Q: I have a target and a starting minibinder of 86 residues. What is the target?
Target sequence: MSNLYVTEPATNGKVIVDTTAGEIEVELWGKEAPKAVRNFLQLAMEGYYDGVIFHRIVPGFIIQTGDPTGTGTGGDSIYGEPFQDETHGRLRFNRRGLMGMANRGKRNTNTSQFFFTLDRADELTNKHTLFGRIQGDTIYNIGQLDIDEEERPKRQVLESAATG
Starting design: MIPKISPETLEELYSFLLKFRRSKSNEDDDFVFMRIRIEWFEIKDEDLQKWFAIVLIQLLERAASEEADEEIKEEIIELIKKIYKQ

The predicted pose of the binder on its target:
Amino acid sequence: MSNLYVTEPATNGKVIVDTTAGEIEVELWGKEAPKAVRNFLQLAMEGYYDGVIFHRIVPGFIIQTGDPTGTGTGGDSIYGEPFQDETHGRLRFNRRGLMGMANRGKRNTNTSQFFFTLDRADELTNKHTLFGRIQGDTIYNIGQLDIDEEERPKRQVLESAATG
Amino acid sequence: MIPKISPETLEELYSFLLKFRRSKSNEDDDFVFMRIRIEWFEIKDEDLQKWFAIVLIQLLERAASEEADEEIKEEIIELIKKIYKQ
């Protein structure tokens, strides 16, 4: 189905993801993905995400975060167990700047990890809950960080300090 | 029995809660870290709004029970009382 025929629904919530690389303004689809949005908001209010890194960076594809262990294997939902996918025909990973739930490679395994798209990622549509969209360039700047062979961010070299 | 809470009251409660959420000192590291703040929201879904309010009240009640400063504790208690006056 072509993007020309699908209009994104109205959002009903907004948050700021404040990072050391800048702010990410996020709009949430709480009607289309109520479980994912409730989980995200409550974890945010509890401080669960405070100090969490972007542990996986796939240039030109996604940046991934939301694991308090920083390993990629952790994270809990507010529901005490992994929770169901919430896909919607009007929400498709058809452009950059979209926010989705990471999972364990199978249906209904959402916990706390989420990602932002850096480009169109149609292969994620109907496999991952799409629950938000973003404004601004911060995610793309994060997507340019140096990474290792496991797509983890490297400790950054302070190049500007050497020149300034 | 959680009363219906206005968006302005939810914003006030959350802003107060943020005062007690300490930023981690890991800003000095070379990694990019996040801290999520709800600076503005318009929650139109009644069920989502109720859920948000329940969580905020629970977090404020926990903060009051753990707070050693009596002046701050009283401020939290007064905020909670405002909720039940609506």
């Amino acid at each position: 189905m072509s993007n020309l025929y699908v209009t994104e629904p109205a959002t009903n919530g907004k948050v700021i993801v404040d990072t050391t690389a800048g702010e990410i303004e996020v709009e949430l689809w709480g009607k289309e993905a109520p479980k994912a949005v409730r989980n995200f908001l409550q974890l945010a209010m509890e401080g669960y995400y405070d100090g969490v890194i972007f542990h996986r960076i796939v240039p030109g594809f996604i940046i991934q975060t939301g694991d308090p262990t920083g390993t990629g294997t952790g994270g809990d939902s507010i529901y005490g167990e992994p929770f169901q996918d919430e896909t919607h025909g009007r929400l498709r990973f058809n452009r950059r700047g979209l926010m989705g739930m990471a999972n364990r490679g199978k249906r209904n395994t959402n916990t706390s990890q989420f990602f932002f798209t850096l480009d169109r990622a149609d292969e994620l549509t109907n496999k991952h809950t799409l629950f938000g969209r973003i404004q601004g360039d911060t995610i793309y700047n994060i997507g340019q960080l140096d990474i290792d062979e496991e797509e983890r961010p490297k400790r950054q070299v302070l190049e500007s300090a050497a020149t300034g | 029995m959680i009363p219906k809470i206005s968006p302005e009251t939810l914003e006030e409660l959350y802003s107060f809660l943020l005062k007690f959420r300490r930023s981690k000192s890991n800003e000095d590291d070379d990694f990019v870290f996040m801290r999520i703040r709800i600076e503005w929201f318009e929650i139109k879904d009644e069920d989502l709004q109720k859920w948000f309010a329940i969580v905020l009240i629970q977090l404020l009640e926990r903060a009051a029970s753990e707070e050693a400063d009596e002046e701050i504790k009283e401020e939290i208690i007064e905020l909670i009382k405002k909720i039940y006056k609506q």

A: It is a eukaryotic peptidyl-prolyl cis-trans isomerase, or one domain of it, from a family of enzymes that flip the peptide bond before proline. The structures and binding effects discussed here are all computed, not measured; plausible as they are, they remain predictions.

Q: What does the site look like?

A: It is mixed. The target offers a strand edge (N12 to T19), a helix with greasy L41 and M45 beside polar R38 and Q42, a loop from Y49 to F54 with acidic D50, and a basic patch at K154 and R155. The binder lays its first strand, residues 34 to 38, along this surface, flanked by loops, and sets two helices near M45.

Q: First, F33→G + R35→Q + V55→A. Loop residue F33 bonds to T20 through its backbone and packs on G51 and I53. Strand residue R35 pairs with D18 and forms a salt bridge with D50. V55, on helix 2, packs on Q42 and M45. True or false: with these substitutions, the binder no longer binds the target as well as the starting design.

A: True; it is predicted to bind less well. G33 makes only loose contact, Q35 keeps the D18 pairing but loses the salt bridge, and A55 reaches only M45. Losing the charge pair with D50 may contribute, but the three changes can't be separated.

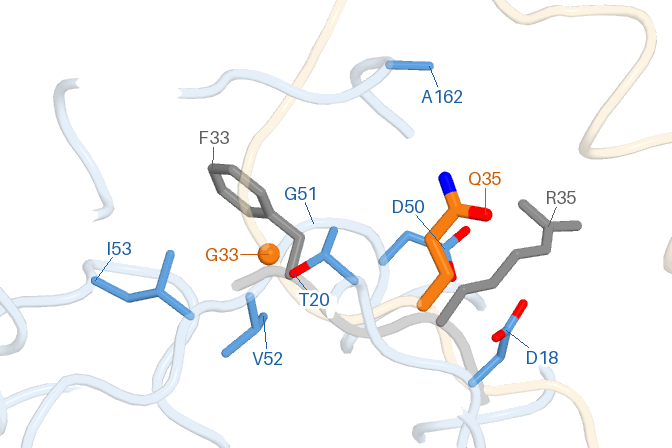
F33→G + R35→Q near target residues D18, T20, D50, G51, V52, I53 and A162, with the old side chains gray, the new ones orange and the target's residues blue. Only one of the repeated predictions is pictured each time, with dashes for its possible hydrogen bonds; only those that persist from model to model count as bonds in the text.

Q: Back to the starting design, then. Take E42→D + D45→E, in the loop before helix 2. E42 sits loosely near N12 and G13, D45 near N12 and K31. Would this be considered an affinity-maturing change?

A: No, it is predicted to erode affinity. Yet D42 gains backbone pairing with N12, and E45 now packs on K31. The contacts don't explain the loss.

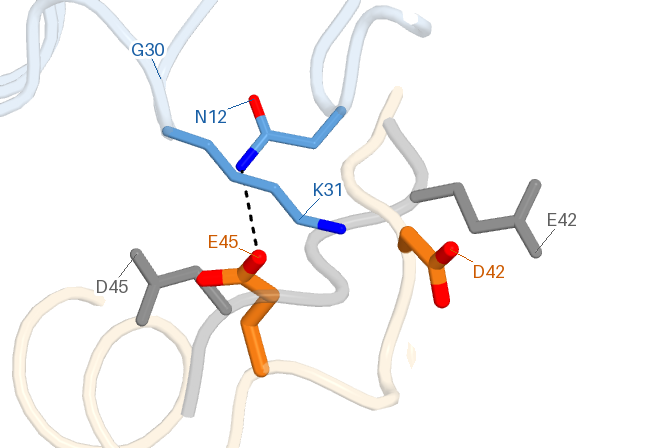
E42→D + D45→E near target residues N12, G30 and K31.

Q: Still on the starting design: F33→G again, now with F41→D. F33 has the T20, G51 and I53 contacts already described; F41, in the loop after the strand, only grazes K14. Would ordering this design give me a better binder than I have now?

A: Yes, a better binder is predicted, and it becomes the running best. G33 keeps its backbone pairing with T20 but loses the packing, while D41 has no steady target contact. Nearby, E39 now pairs with K14. Perhaps neither aromatic ring was earning much in these loops, though the pair isn't split.

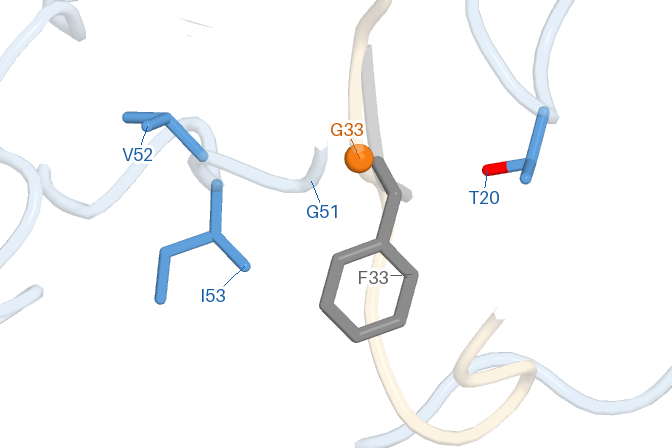
F33→G near target residues T20, G51, V52 and I53.

Q: On that new running best, try V32→D + L48→F + L59→A. Loop residue V32 pairs with F54 through its backbone and packs on it. On helix 2, L48 lies loosely near N12, R38 and L41, and L59 packs on M45 and E46. True or false: the binder no longer binds the target as well as the running best.

A: True; weaker binding is predicted. D32 loses both F54 contacts, F48 packs on G30 and V37, and A59 touches nothing steadily. A charged Asp suits greasy F54 poorly, which may matter here, but the three substitutions arrive together.

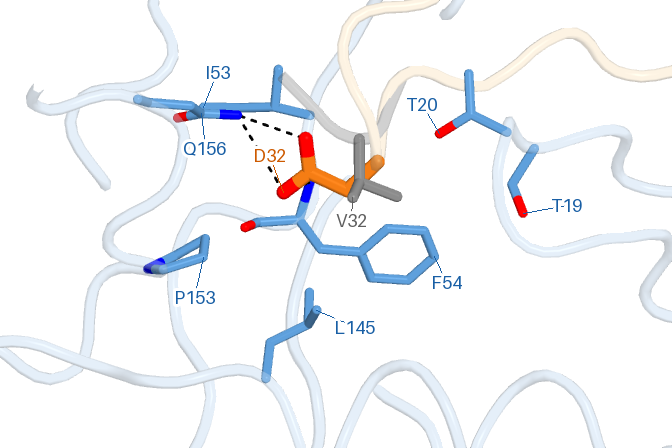
V32→D near target residues T19, T20, I53, F54, L145, P153 and Q156.

Q: The running best stays. Next is R21→K + I38→T + E39→V. R21, on helix 1, hydrogen-bonds to the backbone of A44, packs on G47 and bridges to D50. Strand residue I38 packs on V15, L41 and M45. E39, just after it, pairs with K14 and packs on K14 and I16. Would this be considered an affinity-maturing change?

A: No, it is predicted to erode affinity severely. The model gives no trustworthy placement for this variant, so its new contacts can't be read. One suspect is I38→T, which puts a more polar side chain among greasy neighbors, but nothing isolates it.

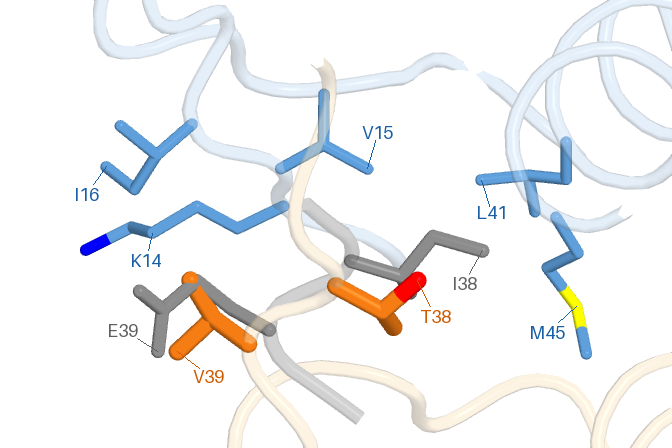
I38→T + E39→V near target residues K14, V15, I16, L41 and M45.

Q: From the same running best, F31→D + K44→E. F31, in the loop before the strand, packs on I53. K44, in the loop before helix 2, pairs with N12 and packs on it. Would ordering this design give me a better binder than I have now?

A: No, a worse binder is predicted. Neither D31 nor E44 keeps a steady target contact. Trading a greasy ring for a charge beside I53 is a likely cost, though K44→E may share the blame.

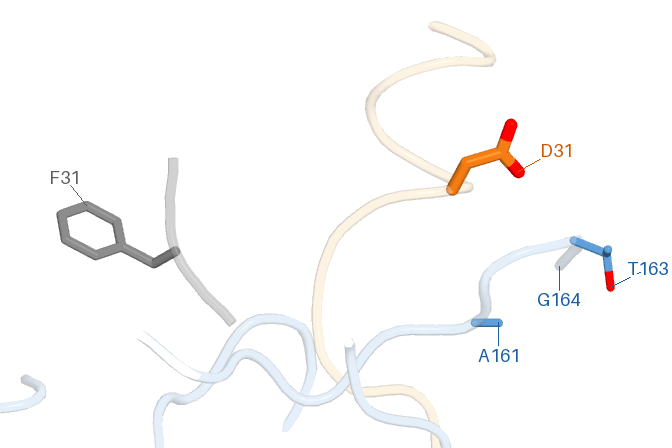
F31→D near target residues A161, T163 and G164, with the old binder laid onto the new pose.

Q: Keep the running best and try M34→F + E39→M. Strand residue M34 packs on V17, Y49, V52, T65 and F114, and its backbone pairs with G51 and V52. E39 still pairs with K14 and packs on K14 and I16. True or false: the binder no longer binds the target as well as the running best.

A: True; it is predicted to bind less well. F34 still packs widely but loses F114 and the pairing with V52. M39 keeps its contacts and adds V15. The stiffer ring at 34 may fit this pocket less well than flexible Met, though the substitutions aren't tested apart.

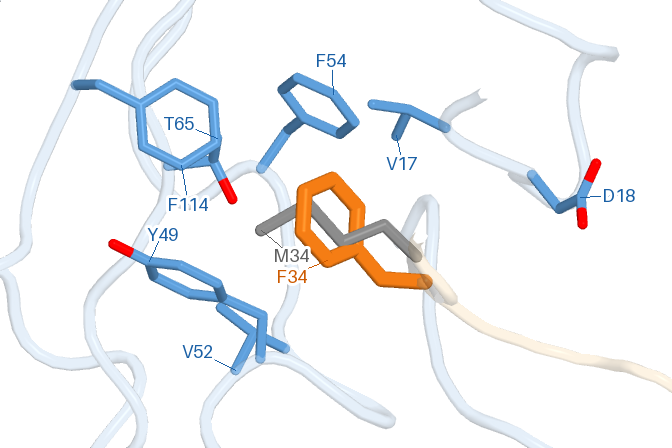
M34→F near target residues V17, D18, Y49, V52, F54, T65 and F114.

Q: Same running best, with E42→L + D45→G. Now E42 packs on K14, and D45 hydrogen-bonds to N12 and packs on it. Would this be considered an affinity-maturing change?

A: No, affinity is predicted to fall. L42 still packs on K14, but G45 has no steady contact. Removing two negative charges near basic K14 may hurt; which one matters more is unknown.

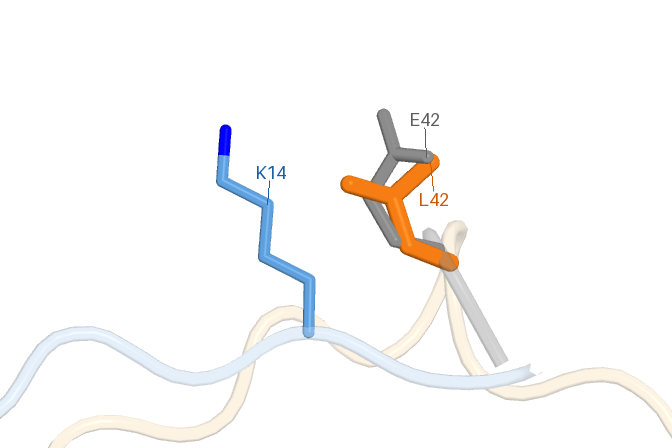
E42→L near target residue K14.

Q: The running best is unchanged. Consider I43→S + V55→F. I43 lies loosely near N12 and G13, while V55 packs on Q42 and M45. Would ordering this design give me a better binder than I have now?

A: No, a much worse binder is predicted. S43 loses its contact, and F55 packs on Q42, M45 and E46. But the whole binder shifts, and M34 loses its backbone pairing with G51 and V52. The larger ring at 55 may crowd the helix, although I43→S could also contribute.

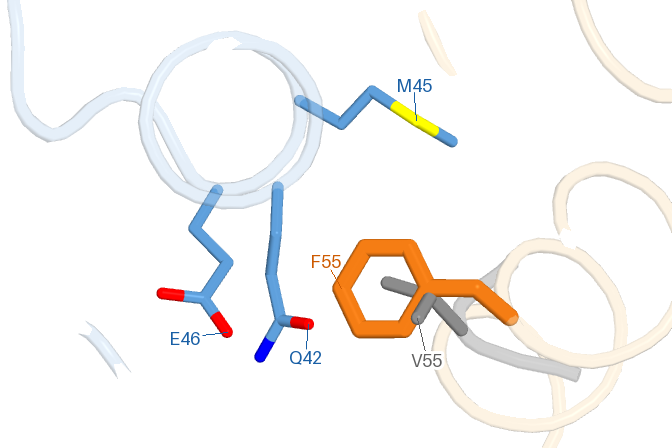
V55→F near target residues Q42, M45 and E46.

Q: On the same running best, D30→G + K44→R. D30, in the loop before the strand, packs on R155, forms a salt bridge with it and pairs with Q156. K44 pairs with N12 and packs on it. True or false: the binder no longer binds the target as well as the running best.

A: False; it is predicted to bind about equally well, so the running best stays as it was. G30 keeps only the Q156 pairing. R44 keeps the N12 pairing and adds a side-chain hydrogen bond to the backbone of T11. That gain may offset the lost salt bridge.

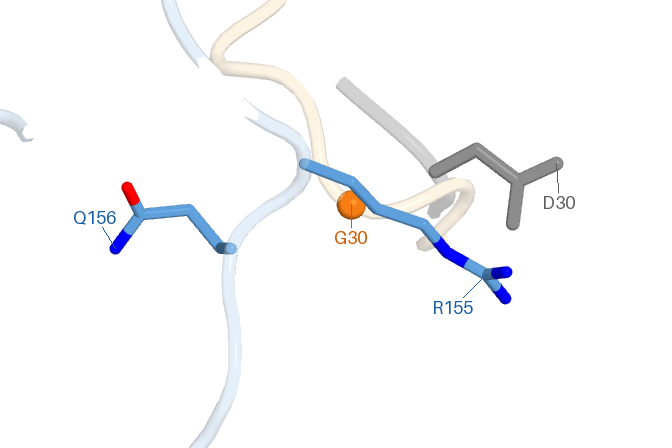
D30→G near target residues R155 and Q156.

Q: Now L17→K + D30→L on that running best. L17, on helix 1, sits loosely near M45, and D30 has the R155 and Q156 contacts just described. Would this be considered an affinity-maturing change?

A: No, it is predicted to erode affinity badly. Again the model offers no placement to trust, so contacts can't explain the drop. Both substitutions look costly on paper: one brings a charge near greasy M45, the other removes the charge facing R155.

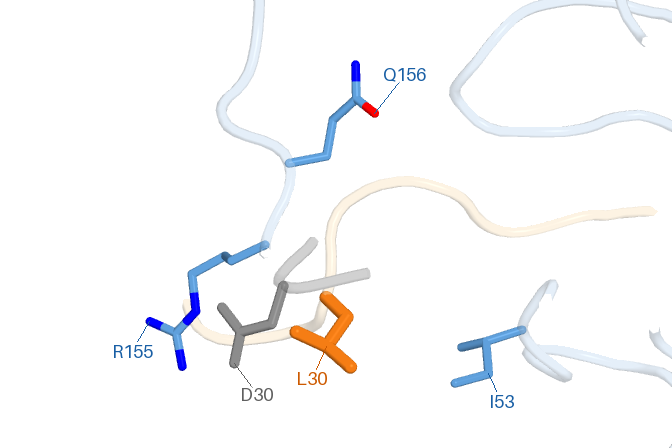
D30→L near target residues I53, R155 and Q156, with the variant laid onto the earlier design's pose.

Q: Staying with the running best, D47→E + L56→N, both on helix 2. D47 is loosely near R38, and L56 packs on M45. Would ordering this design give me a better binder than I have now?

A: No, a far worse binder is predicted. E47 has no steady contact, and N56 makes only loose contact with M45. Polar Asn is a poor partner for that greasy side chain, which probably matters, though D47→E comes with it.

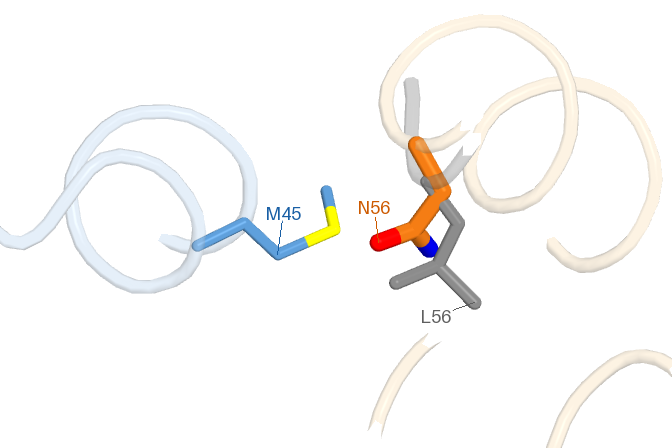
L56→N near target residue M45.

Q: From the same running best, W40→L + W51→M. W40, in the loop after the strand, has no steady target contact. W51, on helix 2, packs on R38, L41 and Q42. True or false: the binder no longer binds the target as well as the running best.

A: False; it is predicted to bind better, and it becomes the running best. L40 still touches nothing steadily, and M51 keeps R38 and L41 but drops Q42. F31 and L56 also lose packing, so the contacts don't explain the gain.

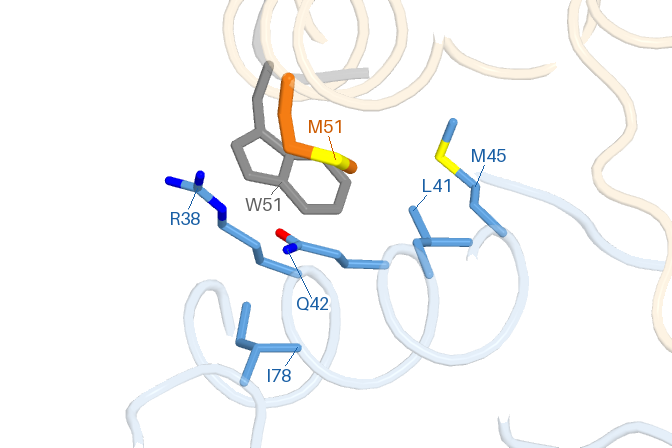
W51→M near target residues R38, L41, Q42, M45 and I78.

Q: On this new running best, D30→E + E39→V + L48→F. Here D30 has no steady target contact. E39 pairs with K14 and packs on K14 and I16, and L48 packs on V37 and L41. Would this be considered an affinity-maturing change?

A: Yes, it is predicted to mature affinity, and it is carried forward. E30 forms a salt bridge with R155 and pairs with Q156. V39 keeps the K14 pairing and adds V15, while F48 packs on R38 and L41. The acid facing R155 is a plausible help, but credit belongs to the set.

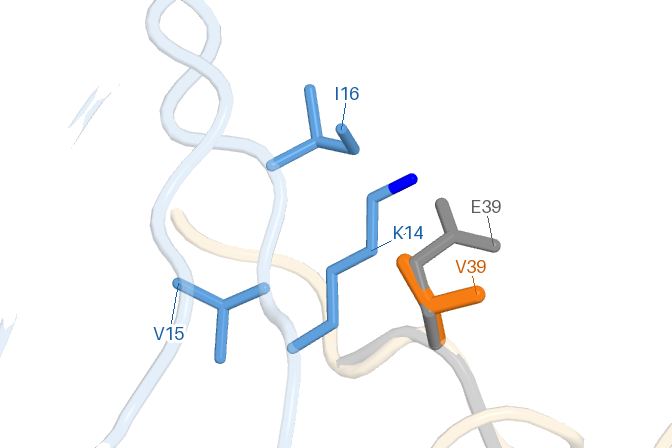
E39→V near target residues K14, V15 and I16.

Q: On that design, V32→D + I43→T. V32 pairs with F54 and packs on F54 and I142; I43 packs on G13. Would ordering this design give me a better binder than I have now?

A: No, a far worse binder is predicted. T43 keeps G13 and adds a side-chain hydrogen bond to the backbone of K14, but D32 loses F54 and I142, and E30 loses R155 and Q156. A charge where the target is greasy is the likelier fault, though not a proven one.

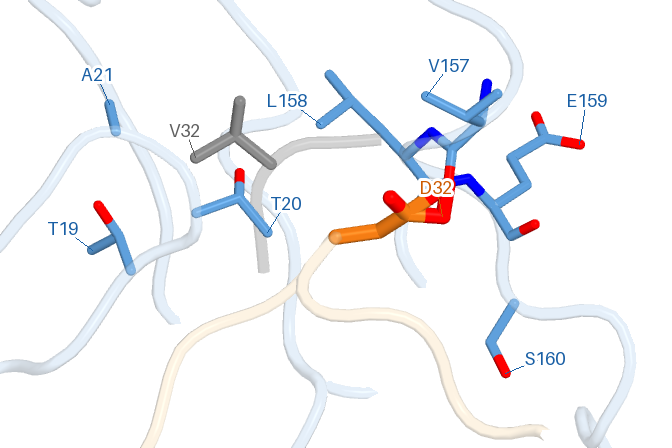
V32→D near target residues T19, T20, A21, V157, L158, E159 and S160.

Q: So which design stands as the overall best?

A: The one with E30, V39 and F48, which also carries G33, L40, D41 and M51. It is predicted to bind far better than the starting design.
Final design: MIPKISPETLEELYSFLLKFRRSKSNEDDEFVGMRIRIVLDEIKDEDFQKMFAIVLIQLLERAASEEADEEIKEEIIELIKKIYKQ

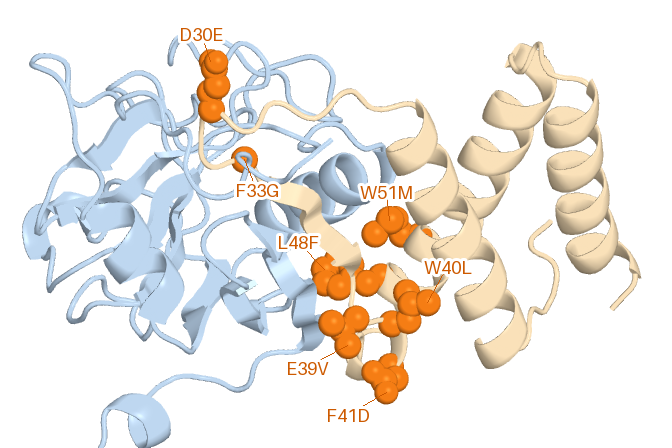
The whole final complex, with the target pale blue, the binder pale orange, and the side chains that differ from the start shown as orange spheres.

Q: What does this target want from a binder?

A: The predictions favor a strand whose backbone pairs with I16, D18, G51 and V52, carrying greasy side chains: M34 toward V17, Y49, V52 and F114, I36 toward V17 and F40, and I38 toward L41 and M45. V32 should stay greasy against F54, since both sets containing Asp there fare worse. F31 looks best kept as well. On helix 2, F52, V55, L56 and L59 form a greasy face near M45; polar Asn at 56 looks risky, and at 55 both smaller Ala and larger Phe appear only in losing sets.

Q: And the charges?

A: They favor R35 facing D50 and an acid at 30 facing R155, though Gly at 30 came out even alongside K44→R. E42 and D45 seem best left alone, as every set changing them loses. G33 appears in both a losing and a winning set, so Phe isn't essential there. V39 and F48 also have mixed records, so their value may depend on their companions.